An asparagine in a surface loop is the most distinctive residue of this site on a DNA-binding helix-turn-helix protein from Eubacterium. The starting binder, an antibody Fv, surrounds it with CDR-H1 and CDR-H2, while CDR-H3 and the light chain meet a neighboring stretch of helix and loop. All structures and binding effects here come from computation, and none has been measured.

Target: MNKEPETFNSLEQIKKICKEQGISVYKLSKESGIPYSSLNNMFNRNTDPSLSTLTKICYGLNISLSDFFSPAPSNVLLLNDEDREFMQLYNLLPKTKKQRLRAYLDGLVDDERSR

Starting Fv: VH: QVQLQQSGADLVRPGASVKLSCTASGFDLTRHFIHWVKQRPEQGLEWIGRIKPRRGVTKYAPKFQDKATLTADTSSNTAYLQLSSLTSEDTAVYYCGRDDHIQSWGQGTTLTVSS VL: DIVMTQSQKLMSTSVGDRVSITCKASQIILEEVAWYQQKPGQSPKPLIYLASQRNTGVPDRFTGSGSGTDFTLTINNVQSDDLADYFCLQTYDDTLTFGAGTKLELK

Predicted complex (target, then binder):
């Protein structure tokens, strides 16, 4: 039972964030510096934005590209400063080192439970 | 649950400065715009300015350009309004609010400037 | 600065009535208008954004309309809980401006 991987829909994410902020296409144009007609065409034609265009959109929405792709933003707000710093360092790691760190943490947790 | 918690009422003398705070809970301040609004009974609601906390970018109403300074401390999830050279005209309730159409409001801070 | 004019400062009504509160912009502002309700001692409560979009939790009897320069907040079947001050806000310009407000009270 093989299924195709889900693709990320940048336009739907942009619409979602605009709705959360209550921001219009006009206002996004003003904040991002992208011409109104270009944004309007993007939405009307369901055209995926280029990375350059997406970067400008995120600037206008006051978010980073990583925020744009992140799950629910409220989960980030539950971290204290120490945990936030840890997550920032973790996010800089390549995938293989993240896996090694996870295995190390699992071992430390198991040791605390055994003692 | 989205909340903006503002600092308590303050009584200050003319000529002093004051720094009012607005702490976000339930969301990451760096992903949103924060506005500040002044309210006096005879003058109604006046928009002071807004800040994009992630980059510290600000815009001010011309009336408040030399009176108000907007800042944010992303590590404490808190936005600030500093008012300088206080006079009786600065006696008001001050609100913070989130995002383009000011969709979430703090409870307000009453500032009284009196000798 | 864009001036938002609410021509009626005070409106008297009865429970069950339909009330229309108007707001006029000094220039064309598209649909960049929001409406707020404020009761004494409380912060403003958002009702409408982008001229006609209801904020979450706002009853269907509140409707917004208009574009360009002329905007209307309509309250159908007025309840006693609706007696408050109502303000419009334009978000078209870099400098945001509020209307002076309209107080809705019982006859």

Numbering is sequential along each chain. Binder residues are marked VH or VL, and unmarked ones, such as that asparagine, N62, belong to the target. Each trial mutates the template, the best design so far, and is compared with it.

Trial 1 combines VH R54M, VH D100I and VL T91D, and predicted affinity is essentially unchanged. VH M54 rests on S64, giving up the arginine's salt bridge to D67. VH I100 still lies against I23 and K27 but loses the salt bridge to K27, and VL D91 keeps the backbone hydrogen bond there. The lost bridges may be dispensable, or their loss offset. The starting design remains the template.

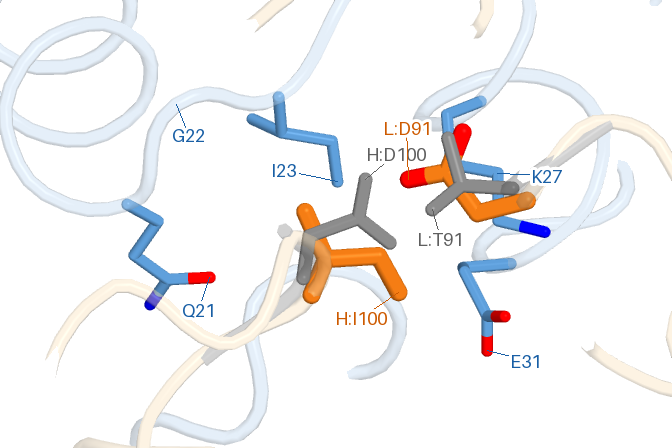
VH D100I and VL T91D near Q21, I23 and K27, with the old binder laid onto the new pose; in close-ups, old side chains are gray, new ones orange and target residues blue. Each close-up shows one of several predicted models, with close polar atoms joined by dashes; the text counts only contacts that most of the models share.

Trial 2 makes VH D28E and VL Y92S, and the predicted effect is negative. In CDR-L3, VL Y92 lies against Y26 and hydrogen-bonds through backbone to Y26 and K30, whereas serine only grazes them. In CDR-H1, VH E28 brings its negative charge close to D67. Lost packing and repulsion could both contribute, and neither mutation is kept.

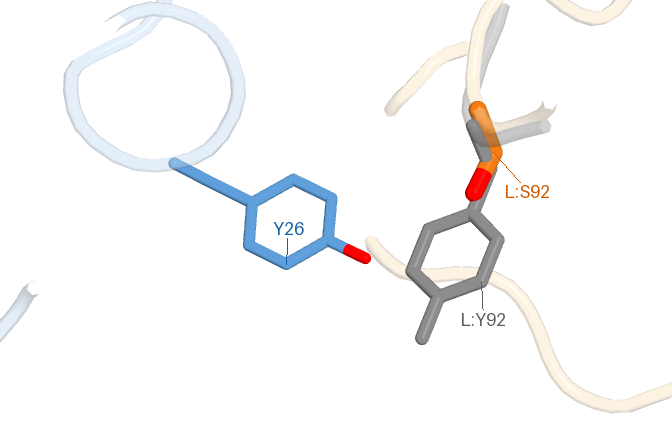
VL Y92S beside the target's Y26.

With VH R50Y, VL T91M and VL Y92W, trial 3 is predicted to bind far more weakly. The complex cannot be modelled reliably, so the new contacts are unknown. Tyrosine cannot replace the VH R50 salt bridge to E31, and two larger side chains may crowd CDR-L3 against Y26 and K27. The template stands.

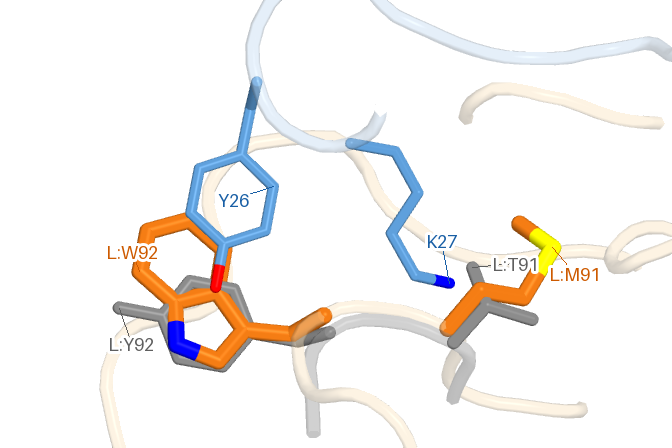
VL Y92W and VL T91M near Y26 and K27, with the variant laid onto the earlier pose.

Trial 4 introduces VH D28L, VH T30S and VH R55F, and predicted affinity increases. In CDR-H2, VH F55 extends the arginine's packing on Y59 to N62 and I63, as suits a ring on a largely nonpolar patch. VH L28 reaches P73, and VH S30 preserves the backbone hydrogen bond to N62. VH R31 also gains contacts with S70 and A72. Broader packing is a plausible cause, though no mutation is tested alone. All three enter the template.

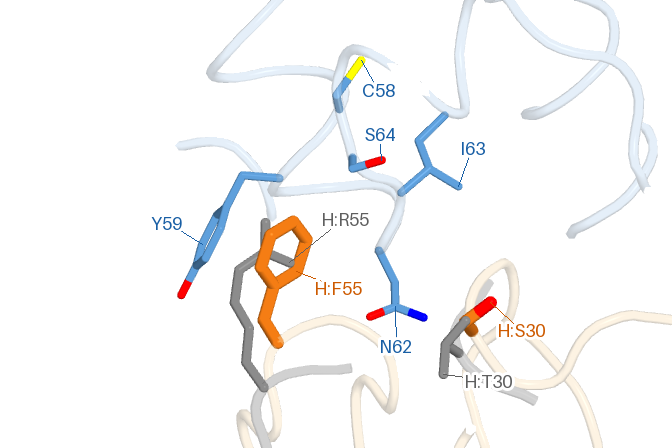
VH R55F and VH T30S near Y59, N62 and I63.

Trial 5 pairs VH L29T with VH K52S, for a strongly negative predicted effect and no dependable model of the complex. In the template, VH K52 forms a salt bridge with E31, hydrogen-bonds to the Y59 backbone and lies along N62. Serine has neither that reach nor that charge. VH L29 hardly meets the target but may support its own loop. Both mutations are dropped.

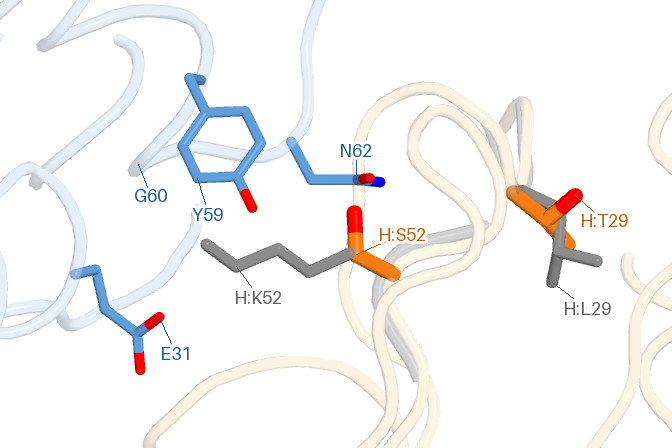
VH K52S and VH L29T near E31, Y59 and N62, with the variant laid onto the earlier pose.

In trial 6, VH P53A and VL D93P lower predicted affinity sharply. Both original residues are marginal to the interface, and VL P93 even gains a backbone hydrogen bond to K27. However, VH S30 loses its bond to N62 and VH R31 its bond to S70. Removing one proline and adding another may reshape the loops, though the contacts do not fully explain so large a drop. Neither is retained.

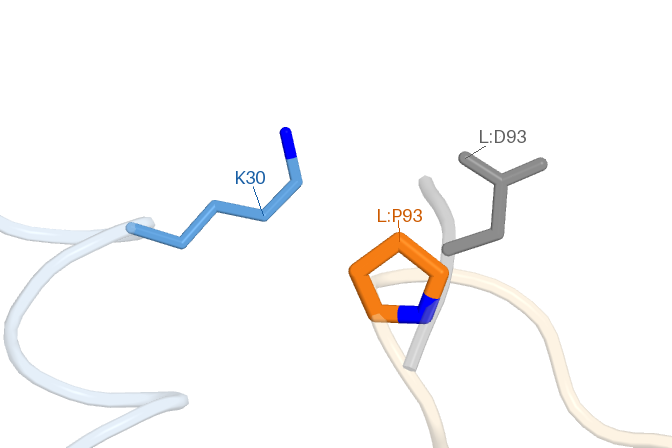
VL D93P beside the target's K30.

Trial 7, VH R31Y with VH K52H, is predicted to bind much more weakly, and its pose is too uncertain to interpret. In the template, VH R31 bridges to D67, hydrogen-bonds to the S70 backbone and packs against I63 and A72, while VH K52 pairs with E31. Rings with little or no charge are probably poor substitutes facing these acids. The template is unchanged.

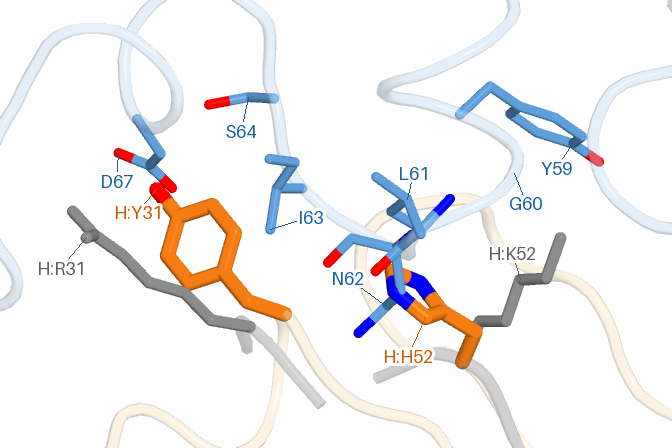
VH R31Y and VH K52H near Y59, N62, I63 and D67, with the variant laid onto the earlier pose.

Trial 8 places VH D99N and VH H101Q in CDR-H3, and the predicted effect is positive. VH N99 packs against Q21 as the aspartate does, while VH Q101 loses the histidine's hydrogen bond to the G22 backbone. These contacts do not explain the gain, although shedding a negative charge in the vicinity of E20 might help. Both mutations join the template.

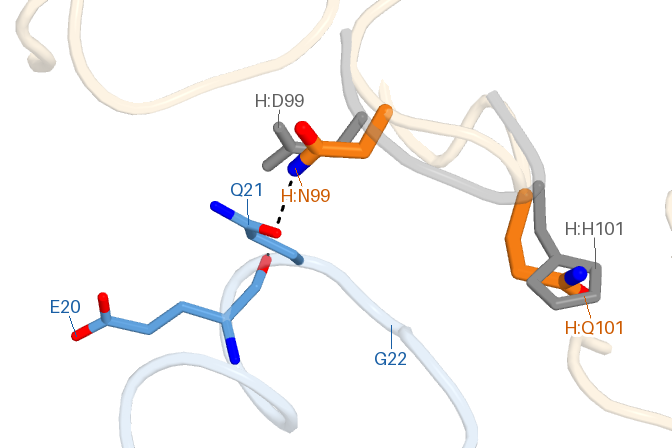
VH D99N and VH H101Q near E20, Q21 and G22, with the old binder laid onto the new pose.

Trial 9 brings together VH L28D, VH R54K and VL Y92L, and predicted affinity decreases. VH D28 has no lasting target contact. VH K54 keeps the salt bridge to D67 but not the backbone hydrogen bond to N62, and VL L92 touches Y26 without the tyrosine's backbone bonds. The bridge from VH R50 to E31 also disappears. The cost may be spread among these losses, and the set is discarded.

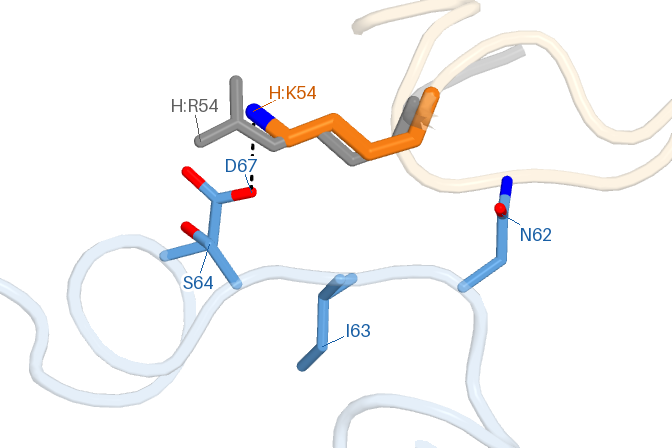
VH R54K near N62, I63, S64 and D67.

For VH L29I and VH R31I in trial 10, the predicted effect is negative. Either residue at VH 29 merely brushes N62. VH I31 retains the backbone hydrogen bond to Q21 and the packing on I63, but cannot pair with D67 or bond to S70. New backbone bonds elsewhere apparently fail to compensate, so the template keeps its leucine and arginine.

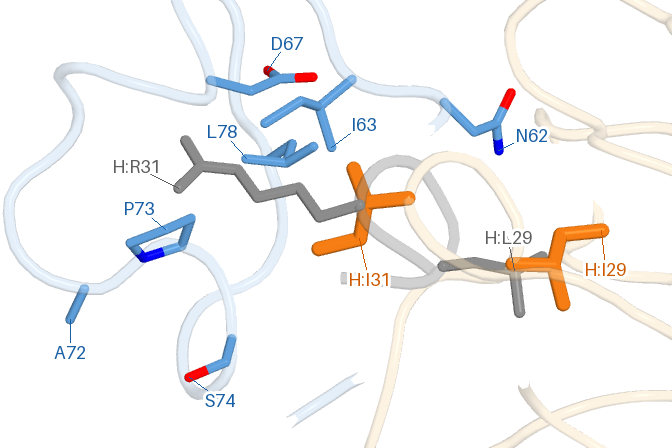
VH R31I and VH L29I near N62, I63, D67 and A72.

Trial 11 applies VH N99D, VH Q101H and VL D93S, and the variant is predicted to bind more weakly. The VH mutations reverse trial 8, restoring the hydrogen bond to G22, while VL 93 stays on the fringe near K30. The result fits a preference for the amide pair in CDR-H3, though the serine may share responsibility. The template stays.

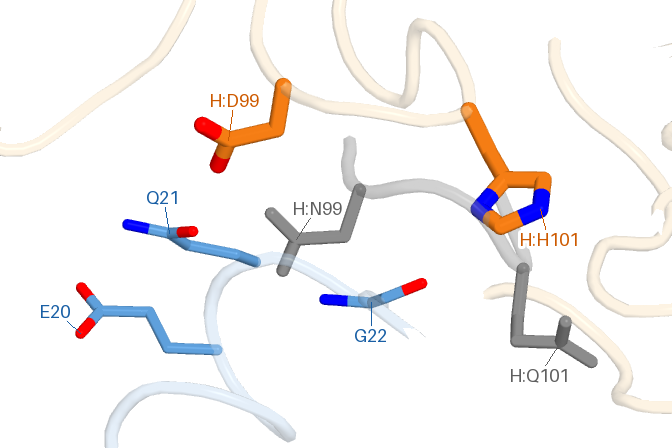
VH N99D and VH Q101H near E20, Q21 and G22.

With VL T91I and VL Y92F in trial 12, predicted affinity falls. Both positions keep their backbone hydrogen bonds, and the phenylalanine still lies against Y26. The losses are in the other chain, where VH S30 and VH R54 no longer bond to N62. Local contacts offer no explanation, but the mutations may subtly alter how the Fv sits. They are not carried forward.

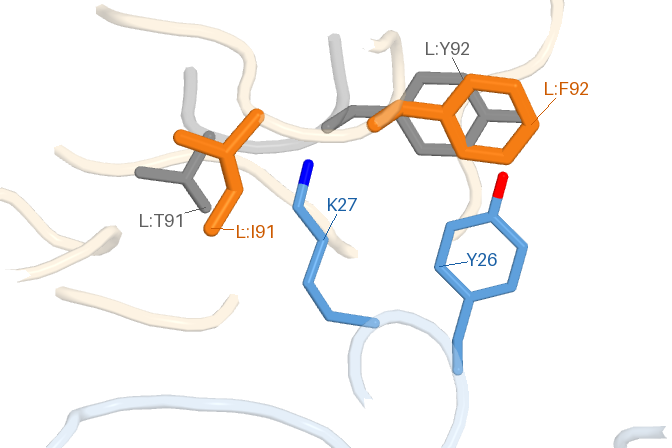
VL Y92F and VL T91I beside Y26 and K27.

Trial 13 tests VH P53R and VL E32S, and the predicted effect is strongly negative, with no trustworthy pose. VL E32 in CDR-L1 hydrogen-bonds to S24 and packs against Y26 and K27, a span serine is unlikely to cover. Replacing the proline may also loosen CDR-H2 beside N62. Both are set aside.

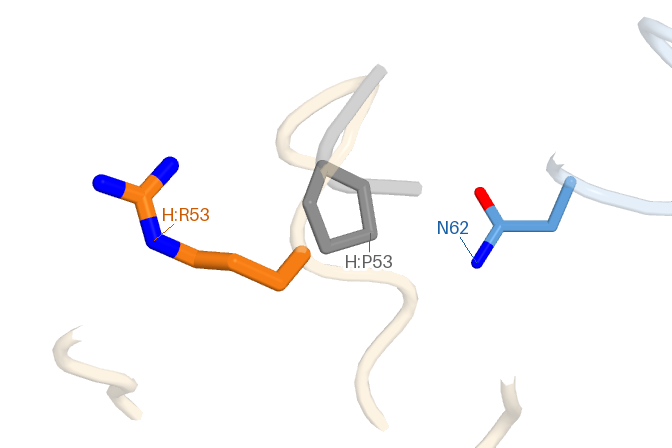
VH P53R beside the target's N62.

In trial 14, VH F33S and VH K52L cause a large decrease in predicted affinity. Serine abandons the phenylalanine's packing on E31, L61 and N62, and leucine touches N62 but cannot pair with E31. The Fv shifts, and VH R50 loses its own bridge to E31, suggesting that this cluster helps position the binder. The template is retained.

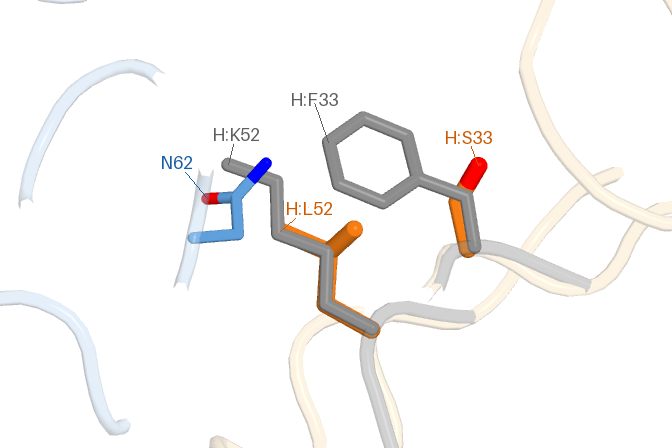
VH F33S and VH K52L beside N62, with the old binder laid onto the new pose.

Trial 15, VH R54E with VH D100S, is predicted to bind more tightly. VH E54 keeps the backbone bond to N62 and adds packing on S64, although it now faces D67 with a like charge. VH S100 trades the salt bridge to K27 for a hydrogen bond to the G22 backbone, and removes an acid close to E31. VH L29 takes over from VH S30 in bonding to N62. Relief of repulsion and a better fit may outweigh the lost bridges. This design becomes the template.

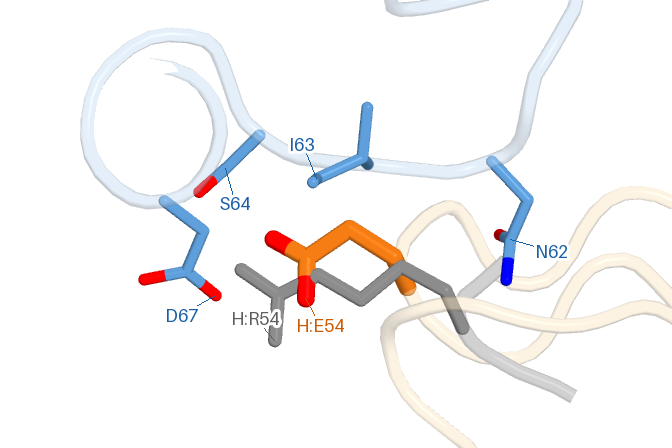
VH R54E near N62, S64 and D67.

Trial 16 makes VH S30G and VL L50I, and predicted affinity decreases. In CDR-L2, isoleucine rests on S24 just as leucine does. VH 30 has only faint contacts either way, but VH L29 and VH F33 lose theirs with N62, perhaps because glycine makes CDR-H1 more flexible. Neither mutation is adopted.

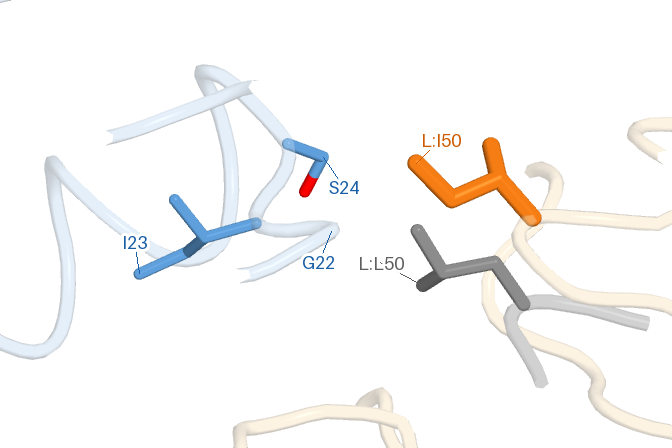
VL L50I near G22, I23 and S24.

Trial 17 combines VH G26F and VH F55Y, and the predicted effect is about neutral. VH F26 reaches N75, V76 and L77 at the edge of the site. VH Y55 preserves the ring's packing and adds a hydrogen bond to the I63 backbone. The extra contacts bring no evident benefit, so the template holds.

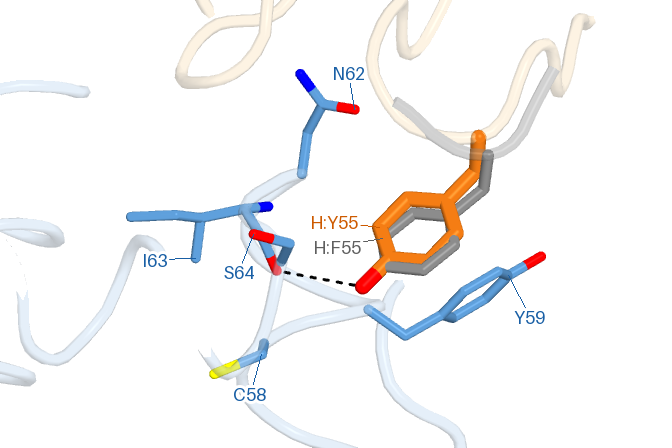
VH F55Y near Y59, N62 and I63.

With VL L50V, VL D94S and VL L96V, trial 18 is predicted to bind far more weakly. VL V50 still meets S24, but VL 94 and VL 96 lose their faint contacts with K30 and K27, and VL D93 loses its backbone bond to K27. These modest changes hardly account for the drop, which may reflect lost support for CDR-L3 or lost attraction to the lysines. None is kept.

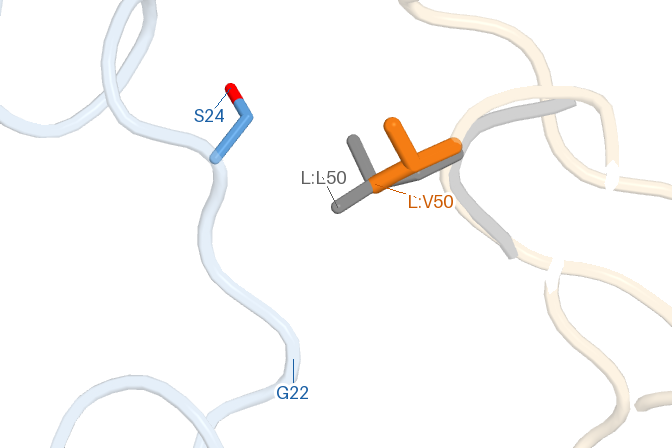
VL L50V near G22 and S24, with the old binder laid onto the new pose.

The best design is the template from trial 15, predicted to bind far more tightly than the start, with a confidently modelled interface. It carries VH D28L, T30S, R54E, R55F, D99N, D100S and H101Q, and VL is unchanged.

Final Fv: VH: QVQLQQSGADLVRPGASVKLSCTASGFLLSRHFIHWVKQRPEQGLEWIGRIKPEFGVTKYAPKFQDKATLTADTSSNTAYLQLSSLTSEDTAVYYCGRNSQIQSWGQGTTLTVSS VL: DIVMTQSQKLMSTSVGDRVSITCKASQIILEEVAWYQQKPGQSPKPLIYLASQRNTGVPDRFTGSGSGTDFTLTINNVQSDDLADYFCLQTYDDTLTFGAGTKLELK

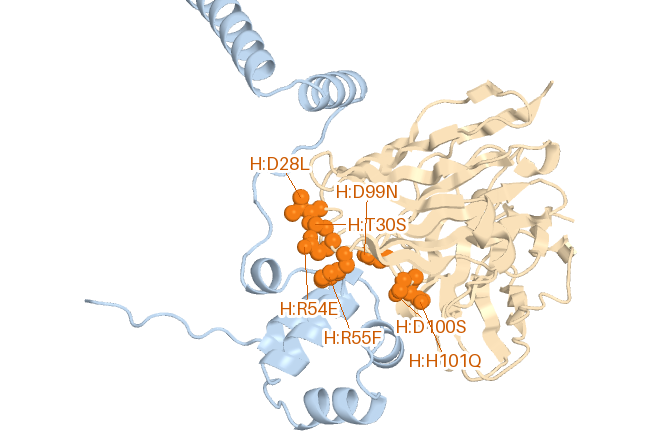
The whole final complex, with the target pale blue, the binder pale orange and side chains that differ from the start as orange spheres.

Because mutations are tested in groups, preferences at single positions remain inferences. The predictions favor a binder that encloses N62 with backbone hydrogen bonds from CDR-H1 and CDR-H2, and with aromatic rings at VH 33 and VH 55, the latter also covering Y59 and I63. They favor long, positive side chains at VH 31, facing D67, and at VH 50 and VH 52, facing E31. A positive charge at VH 54 appears unnecessary. Neutral polar residues suit VH 99 to 101 near Q21 and G22, and leucine suits VH 28 beside P73.

In VL, the predictions favor keeping VL E32 against S24 and Y26, and VL Y92 against Y26. They weigh against removing the charge at VH 31 or VH 52, shrinking VH F33, replacing VH P53, and remodelling CDR-L3, even where its residues scarcely reach the target.